Researcher: The target is the bacteriophage SP-beta YorD domain-containing protein from Bacillus.

Target sequence: MIQVYRYDENFIFVEPVPIEEPGEDGKYVIPENCTTIQPPSFIKPMFHPEEQKWSEVATQAEKDEILKQVEKGRVLSPLDELKFQNAQIMVQLAEAQNLIESQSKMIADLLLRLAEGGEA

Starting minibinder: MLEERFEAAKRELREMLEIYRALRRSRSPSATVAAILFWEAYNEFWERIRELERRLEEERRRQ

Computed backbone of the complex, before any changes:
Amino acid sequence: MIQVYRYDENFIFVEPVPIEEPGEDGKYVIPENCTTIQPPSFIKPMFHPEEQKWSEVATQAEKDEILKQVEKGRVLSPLDELKFQNAQIMVQLAEAQNLIESQSKMIADLLLRLAEGGEA
Amino acid sequence: MLEERFEAAKRELREMLEIYRALRRSRSPSATVAAILFWEAYNEFWERIRELERRLEEERRRQ
Repeated sequence: MIQVYRYDENFIFVEPVPIEEPGEDGKYVIPENCTTIQPPSFIKPMFHPEEQKWSEVATQAEKDEILKQVEKGRVLSPLDELKFQNAQIMVQLAEAQNLIESQSKMIADLLLRLAEGGEA
Repeated sequence: MLEERFEAAKRELREMLEIYRALRRSRSPSATVAAILFWEAYNEFWERIRELERRLEEERRRQ
């Protein structure tokens, strides 16, 4: 699967768009007003089709207001925080499960080697 | 199963996307701060889904 990035009629970033499966020819069909170029962590990312890149177009007033909110420690709603934390936990769980599987295979190999040596 | 973990991760990605959309539609400065922070976590999670997909594809080729 791939992810593309939708922009509006003014080329302002709107949302990511995951595309789970390619079309019948094995090629992904990219929707209109989407790019494969990931926007940086900008306040107001604007896409430039001729340059194939994003730029920050937030005004200084918008930037100053964002900085003010960061300094005040503004937070997500409790529900959004729980969904954010749940997503982070899912990532960590997947990594831990992969580690446990890898360790189990190493332990099994060590036990087999010990059993072979013990018979001799 | 790796396949079950991949499908569960895709469902979680869709939930994260709904949160991101709501934050961007709000237009409030606090929602914008939250969207910026969430974007970094969203992209990290996306990369993990890509890794799960690569592992699943590799496992299928070995079988």

Modeller: All structures and binding outcomes here come from computation rather than measurement.

Researcher: Binder W39, in helix 2, lies against target Y5, F13, P16, P39 and S41 and hydrogen-bonds to the P39 backbone. Is W39Y predicted to hurt or help binding?

Modeller: It helps, and this design becomes the parent sequence. Tyrosine keeps the hydrogen bond and the packing against target F13 and S41. Binder Y20 trades target F13 for E15, and binder R5 and A22 gain packing against target E101 and K83. The smaller ring may let the helices settle differently.

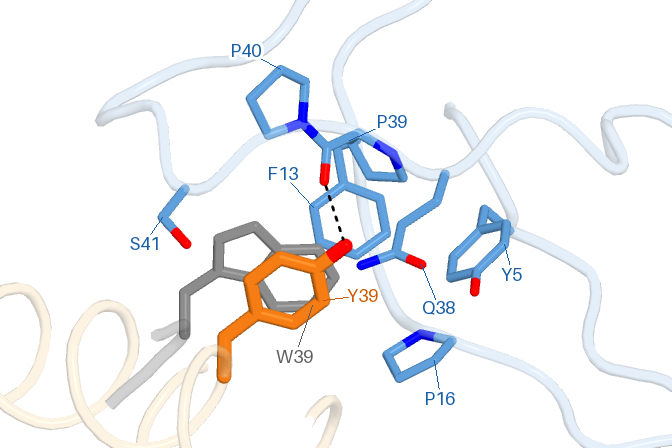
W39Y, with the old side chain gray, the new one orange and target residues, including F13, P39 and S41, blue. Only one of the repeated predictions is pictured each time, with dashes for its possible hydrogen bonds; a bond that most other predictions lack is treated as absent in the text.

Researcher: Binder R5, in helix 1, forms a salt bridge with target E101. True or false: R5K changes predicted binding very little.

Modeller: True. Lysine finds no lasting partner, and helix 1 loses contact with target K83 and M90, so these interactions seem dispensable. The parent sequence stays.

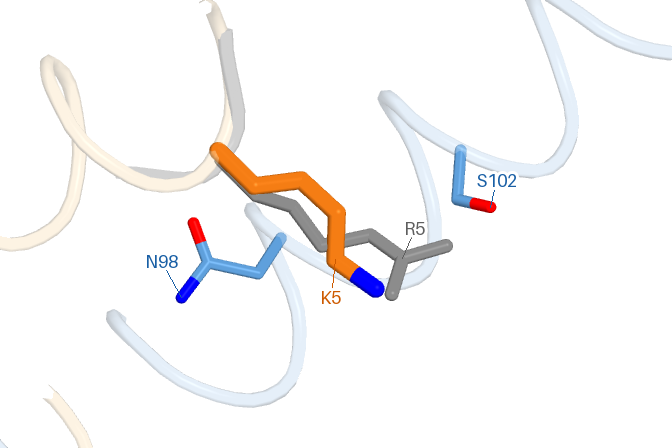
R5K near target N98 and S102, with the old binder overlaid on the new pose.

Researcher: Binder R14 pairs with target E20, Y39 meets target F13, P39 and S41, N43 grazes target Q3, Y5 and Q38, and R48 touches target N98. Is R14H/Y39E/N43H/R48Y a stronger predicted binder?

Modeller: No, weaker, so it is dropped. Binder H43 and Y48 find packing partners, but H14 only hydrogen-bonds to target E20, and E39 keeps just target S41. Losing the salt bridge or aromatic ring could be responsible, though neither is isolated.

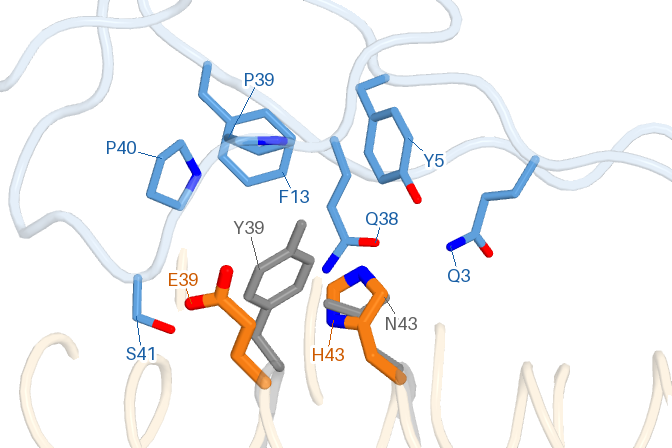
Y39E and N43H near target F13, Q38 and S41.

Researcher: Binder V33, in helix 2, rests on target I66 and V70. Does V33F improve modelled binding?

Modeller: No, it is neither better nor worse, and valine stays. Phenylalanine also reaches target R74, but valine may already cover this hydrophobic patch adequately.

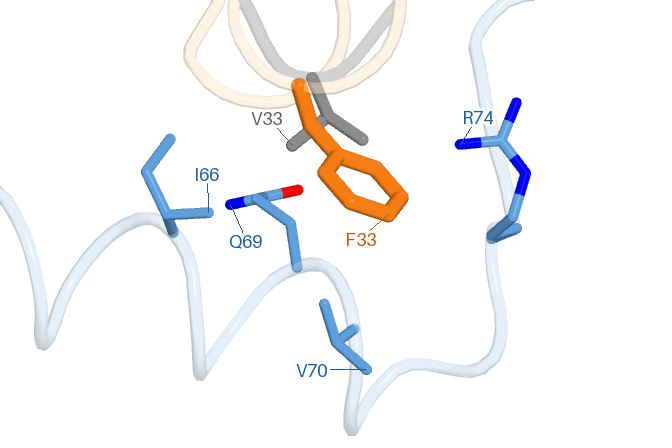
V33F beside target I66, V70 and R74.

Researcher: Binder E15, in helix 1, brushes target M90. Is predicted binding diminished by E15D?

Modeller: No, it is about the same, and the replacement is not kept. The shorter aspartate has no stable contact. The pose shifts and binder N43 gains a hydrogen bond to target Q3, perhaps offsetting packing lost elsewhere.

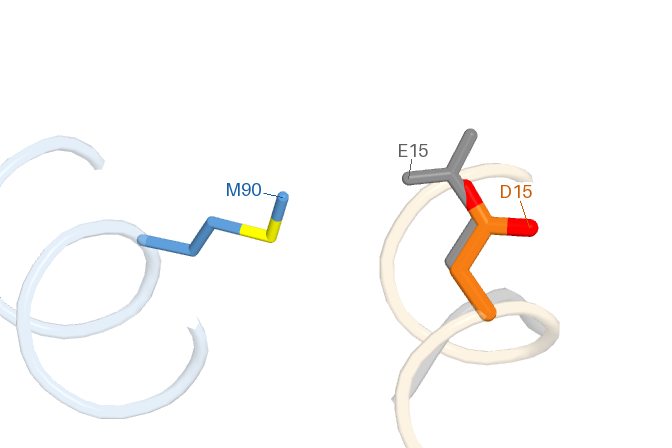
E15D near target M90.

Researcher: Binder I49, in helix 2, only just reaches target M1. Does I49V hurt or help computed binding?

Modeller: It helps, and joins W39Y in the parent sequence. Valine still only grazes target M1. Binder N43 gains the hydrogen bond to target Q3, but that also appears with E15D without benefit, so the contacts don't explain the gain.

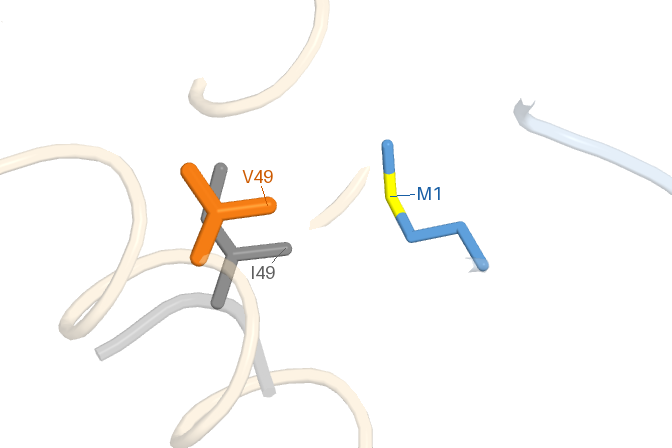
I49V beside target M1.

Researcher: Binder F38, in helix 2, has no regular target partner. True or false: F38M leaves expected binding almost unchanged.

Modeller: True. Methionine reaches target A87, apparently too small a contact to matter. The parent sequence stands.

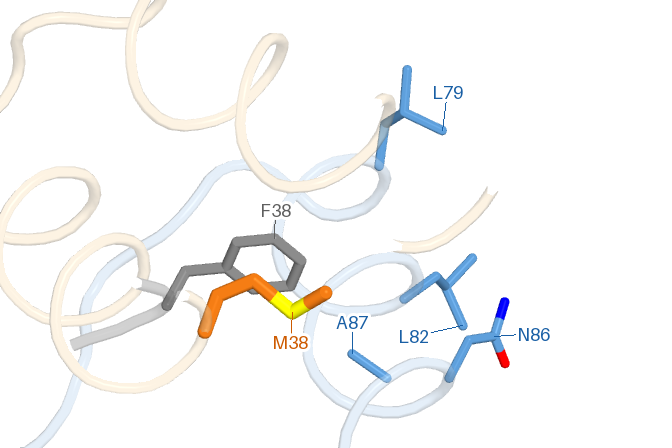
F38M near target L79, L82, N86 and A87.

Researcher: Binder R5 now skims target Q97, R14 pairs with target E20, M16 has no lasting contact, and N43 hydrogen-bonds to target Q3. Is R5S/R14K/M16Q/N43Y predicted to bind more strongly?

Modeller: No, far more weakly, and it is discarded. No reliable pose emerges, so the new contacts are unknown. A bulky tyrosine might disrupt the polar contact with target Q3, but any of the replacements could contribute.

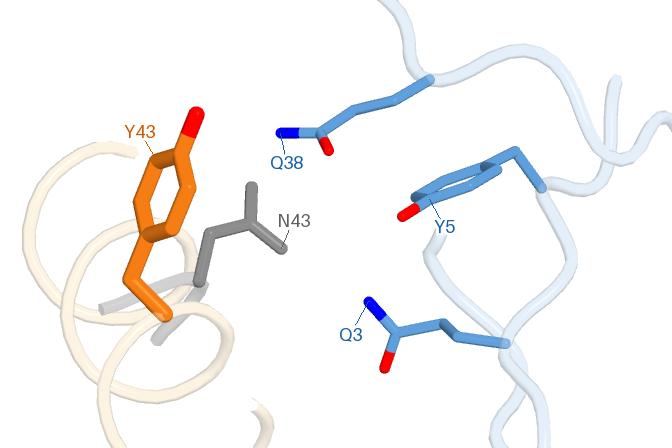
N43Y overlaid on the earlier pose, near target Q3, Y5 and Q38.

Researcher: Binder R24, in helix 1, lightly touches target F13 and V14. Does R24K represent a predicted improvement?

Modeller: No, it comes out level, so arginine stays. Lysine hydrogen-bonds to both residues' backbones, which may merely replace bonds to water.

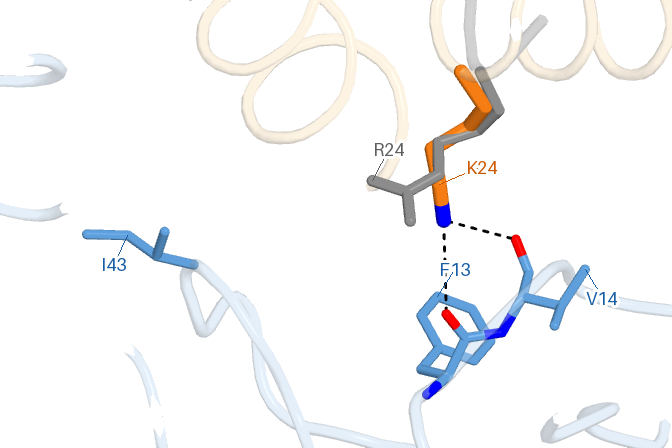
R24K beside target F13 and V14.

Researcher: Binder L13 rests on target P18, R14 pairs with target E20, R24 grazes target F13 and V14, and W46 covers target M1, I2 and Q3. Does L13E/R14Y/R24W/W46N diminish modelled binding?

Modeller: Yes, greatly, and it is rejected. The binder cannot be placed with confidence. Making two hydrophobic contact residues polar while removing a salt bridge plausibly costs too much.

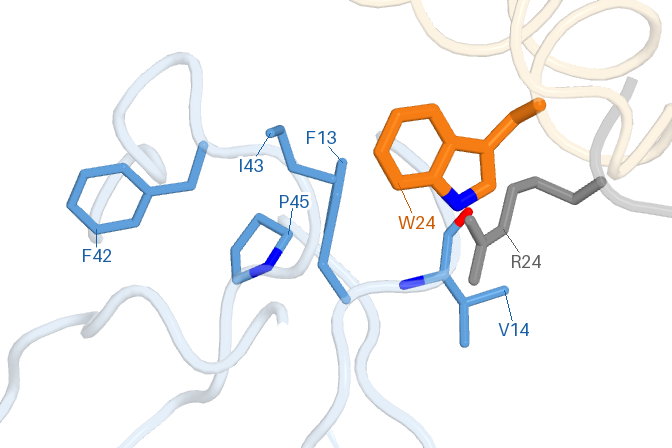
R24W near target F13, V14, F42 and I43.

Researcher: Binder R21, in helix 1, forms a salt bridge with target E15 but sits near the like-charged target R6. Is R21N expected to hurt or help?

Modeller: It hurts, so arginine stays. Asparagine hydrogen-bonds to target E15 but carries no charge. The lost attraction probably outweighs any relief from repulsion.

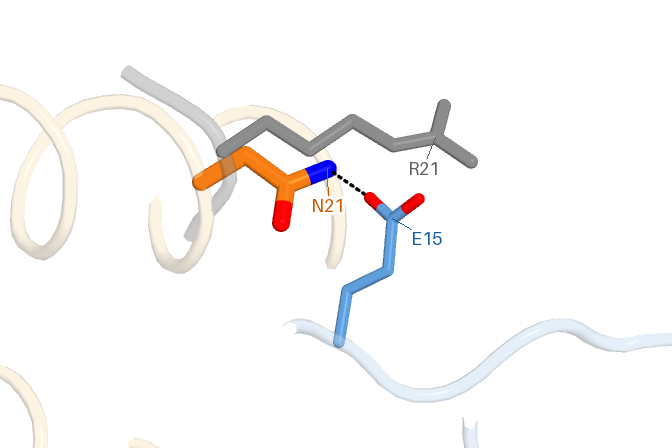
R21N beside target E15.

Researcher: Binder S30 brushes target Q69 and V75, F38 lacks a partner, Y39 meets target F13, P39 and S41, and W46 covers target M1, I2 and Q3. True or false: S30E/F38M/Y39F/W46F changes predicted binding very little.

Modeller: True, and it is not adopted. Binder F39 loses the hydrogen bond but lies against target Y5, F13, P16 and P39. Binder E30 packs more fully, M38 grazes target F84, and F46 keeps tryptophan's partners. Retaining aromatic rings may preserve the fit.

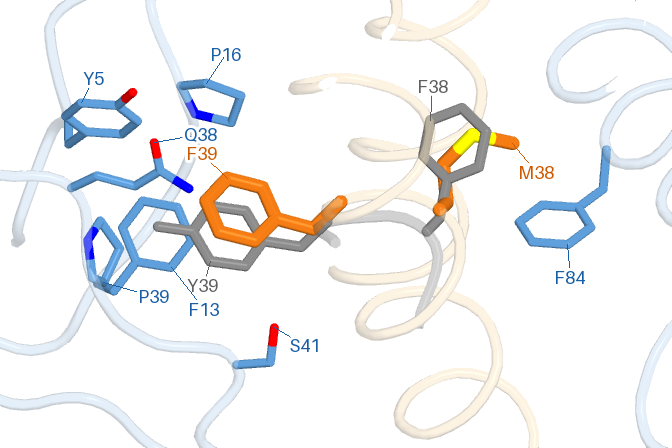
Y39F and F38M with target Y5, F13, P16, P39 and F84.

Researcher: Binder R50, in helix 2, scarcely contacts target M1. Is R50L a stronger binder in the predictions?

Modeller: No, it does about as well and is not kept. Leucine settles against target M1, and binder F38 meets target F84, but this extra hydrophobic contact seems to add little.

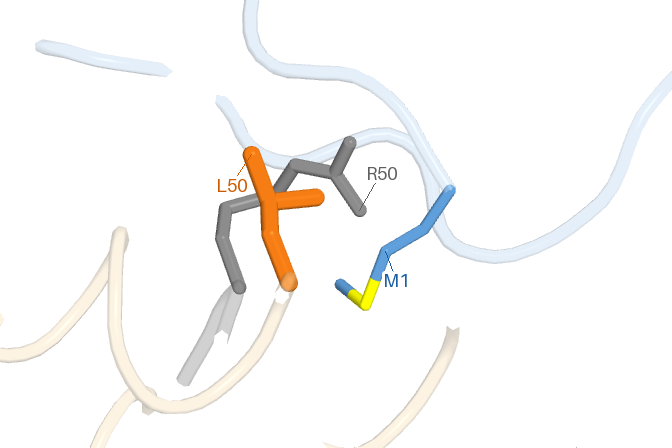
R50L beside target M1.

Researcher: Binder L13 touches target P18 and I36 touches target I43, while binder A34 and F38 have no consistent partners. Does L13F/A34I/I36M/F38V improve computed binding?

Modeller: No, it is a large regression and is dropped. The replaced positions keep the same contacts, but binder Y39 loses its hydrogen bond, and binder K10 and E40 lose packing against target M1 and S41. The altered side-chain shapes may disturb how the helices sit.

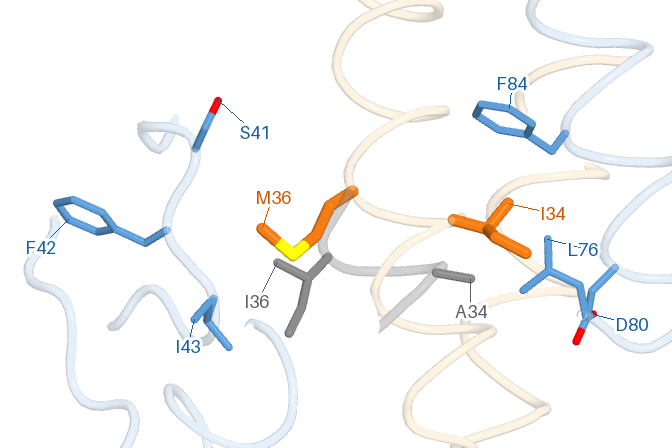
A34I and I36M near target S41, I43 and L76.

Researcher: Binder K10 touches target M1 and pairs with target E20. Binder T32 and V33 share target I66, V33 also meets target V70, and W46 covers the target's first three residues. Is predicted binding diminished in K10H/T32I/V33F/W46A?

Modeller: Yes, sharply, so the parent sequence stays. Binder I32 and F33 keep their partners, H10 trades the salt bridge for a hydrogen bond, and A46 hardly reaches the target. The missing ring is a likely cause, though not tested alone.

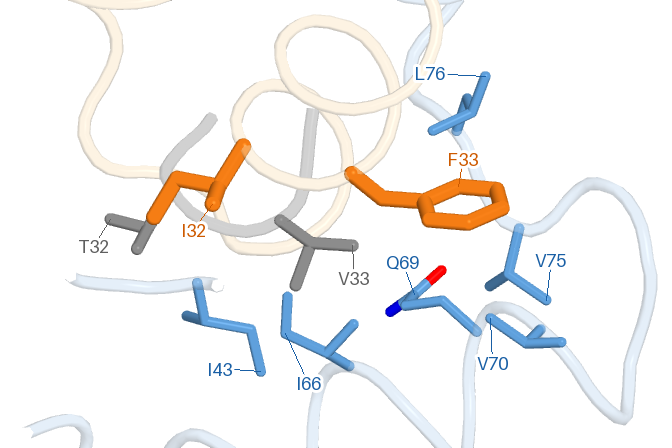
V33F and T32I near target I66 and V70.

Researcher: Along helix 1, binder L13 meets target P18, Y20 lies on target E15 and P16, and binder R14 and R21 pair with target E20 and E15. Does L13Y/R14D/Y20T/R21A hurt or help modelled binding?

Modeller: It hurts badly and is discarded, with no dependable pose to inspect. Removing both arginines and putting an acid near target E20 probably spoils the charge match.

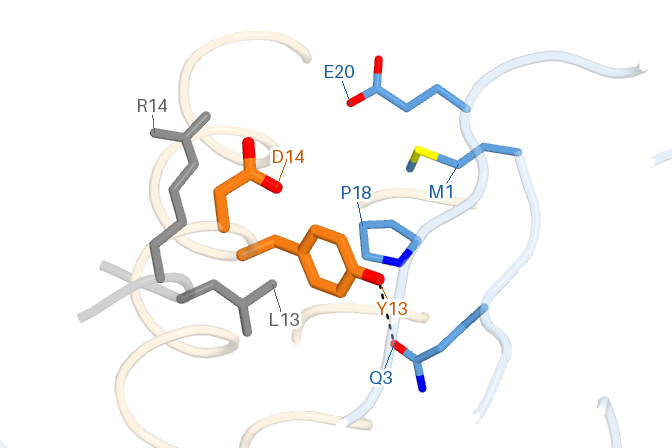
L13Y and R14D near target P18 and E20.

Researcher: Binder L23, in helix 1, makes no sustained target contact. True or false: L23E has little effect on predicted binding.

Modeller: False; it deteriorates severely, and leucine stays. The pose becomes uncertain, and direct contacts offer no explanation. Leucine may support the binder's own fold, where a charge could be disruptive.

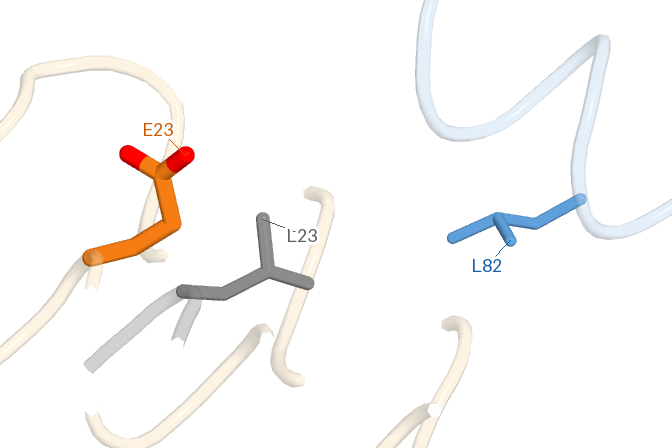
L23E overlaid on the earlier pose, near target L82.

Researcher: Binder V33 rests on target I66 and V70, W46 covers target M1, I2 and Q3, and binder F38 and R55 lack stable partners. Is V33L/F38M/W46F/R55L a stronger predicted binder?

Modeller: Yes, stronger, and it becomes the parent sequence. Binder L33 adds target Q69, F46 keeps the same partners, and M38 and L55 make no lasting contact. The pose shifts, bringing binder Y39 onto target P16, while binder F6 and K10 leave target M1 and binder L13 leaves target P18. Helix 2 may sit better, but no single replacement can take the credit.

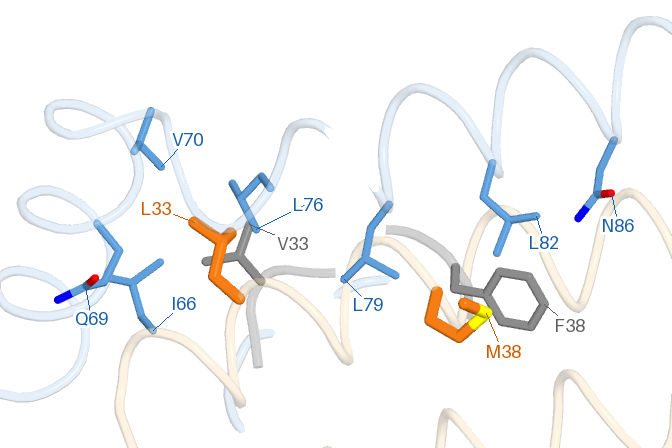
V33L and F38M with target I66, Q69, V70 and L82.

Researcher: Which design is best overall?

Modeller: That one, carrying V33L/F38M/W39Y/W46F/I49V/R55L. It is predicted to bind far better than the start, with a confidently modelled interface.

Its sequence is: MLEERFEAAKRELREMLEIYRALRRSRSPSATLAAILMYEAYNEFFERVRELERLLEEERRRQ

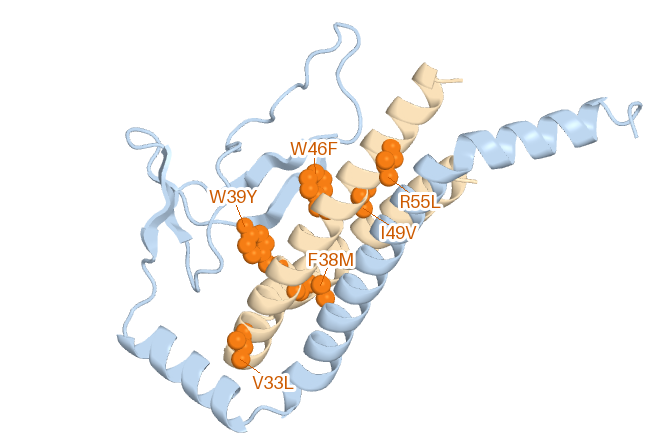
The final complex, with the target pale blue, the binder pale orange and side chains that differ from the start as orange spheres.

Researcher: What does this target want from a binder?

Modeller: On helix 1, the predictions favor arginines at 14 and 21 facing target E20 and E15, with the clearest evidence at 21. Between them, binder L17 and Y20 provide hydrophobic cover around target P16 and P18.

On helix 2, they favor aromatic rings at 39, where tyrosine beats tryptophan, and at 46, where phenylalanine suffices against the target's N-terminus. Hydrophobic side chains at 33, 36 and 37 meet target I66, I43 and L76, respectively. Binder E40, Y42, N43 and E53 supply hydrogen bonds to target S41, Q3 and the M1 backbone.

The predictions argue against neutralizing binder R21 or putting an acid at 23 and, from combined replacements only, against losing R14 or the rings at 39 and 46. Simply adding a contact, as at binder positions 24, 38 or 50, brings little predicted gain.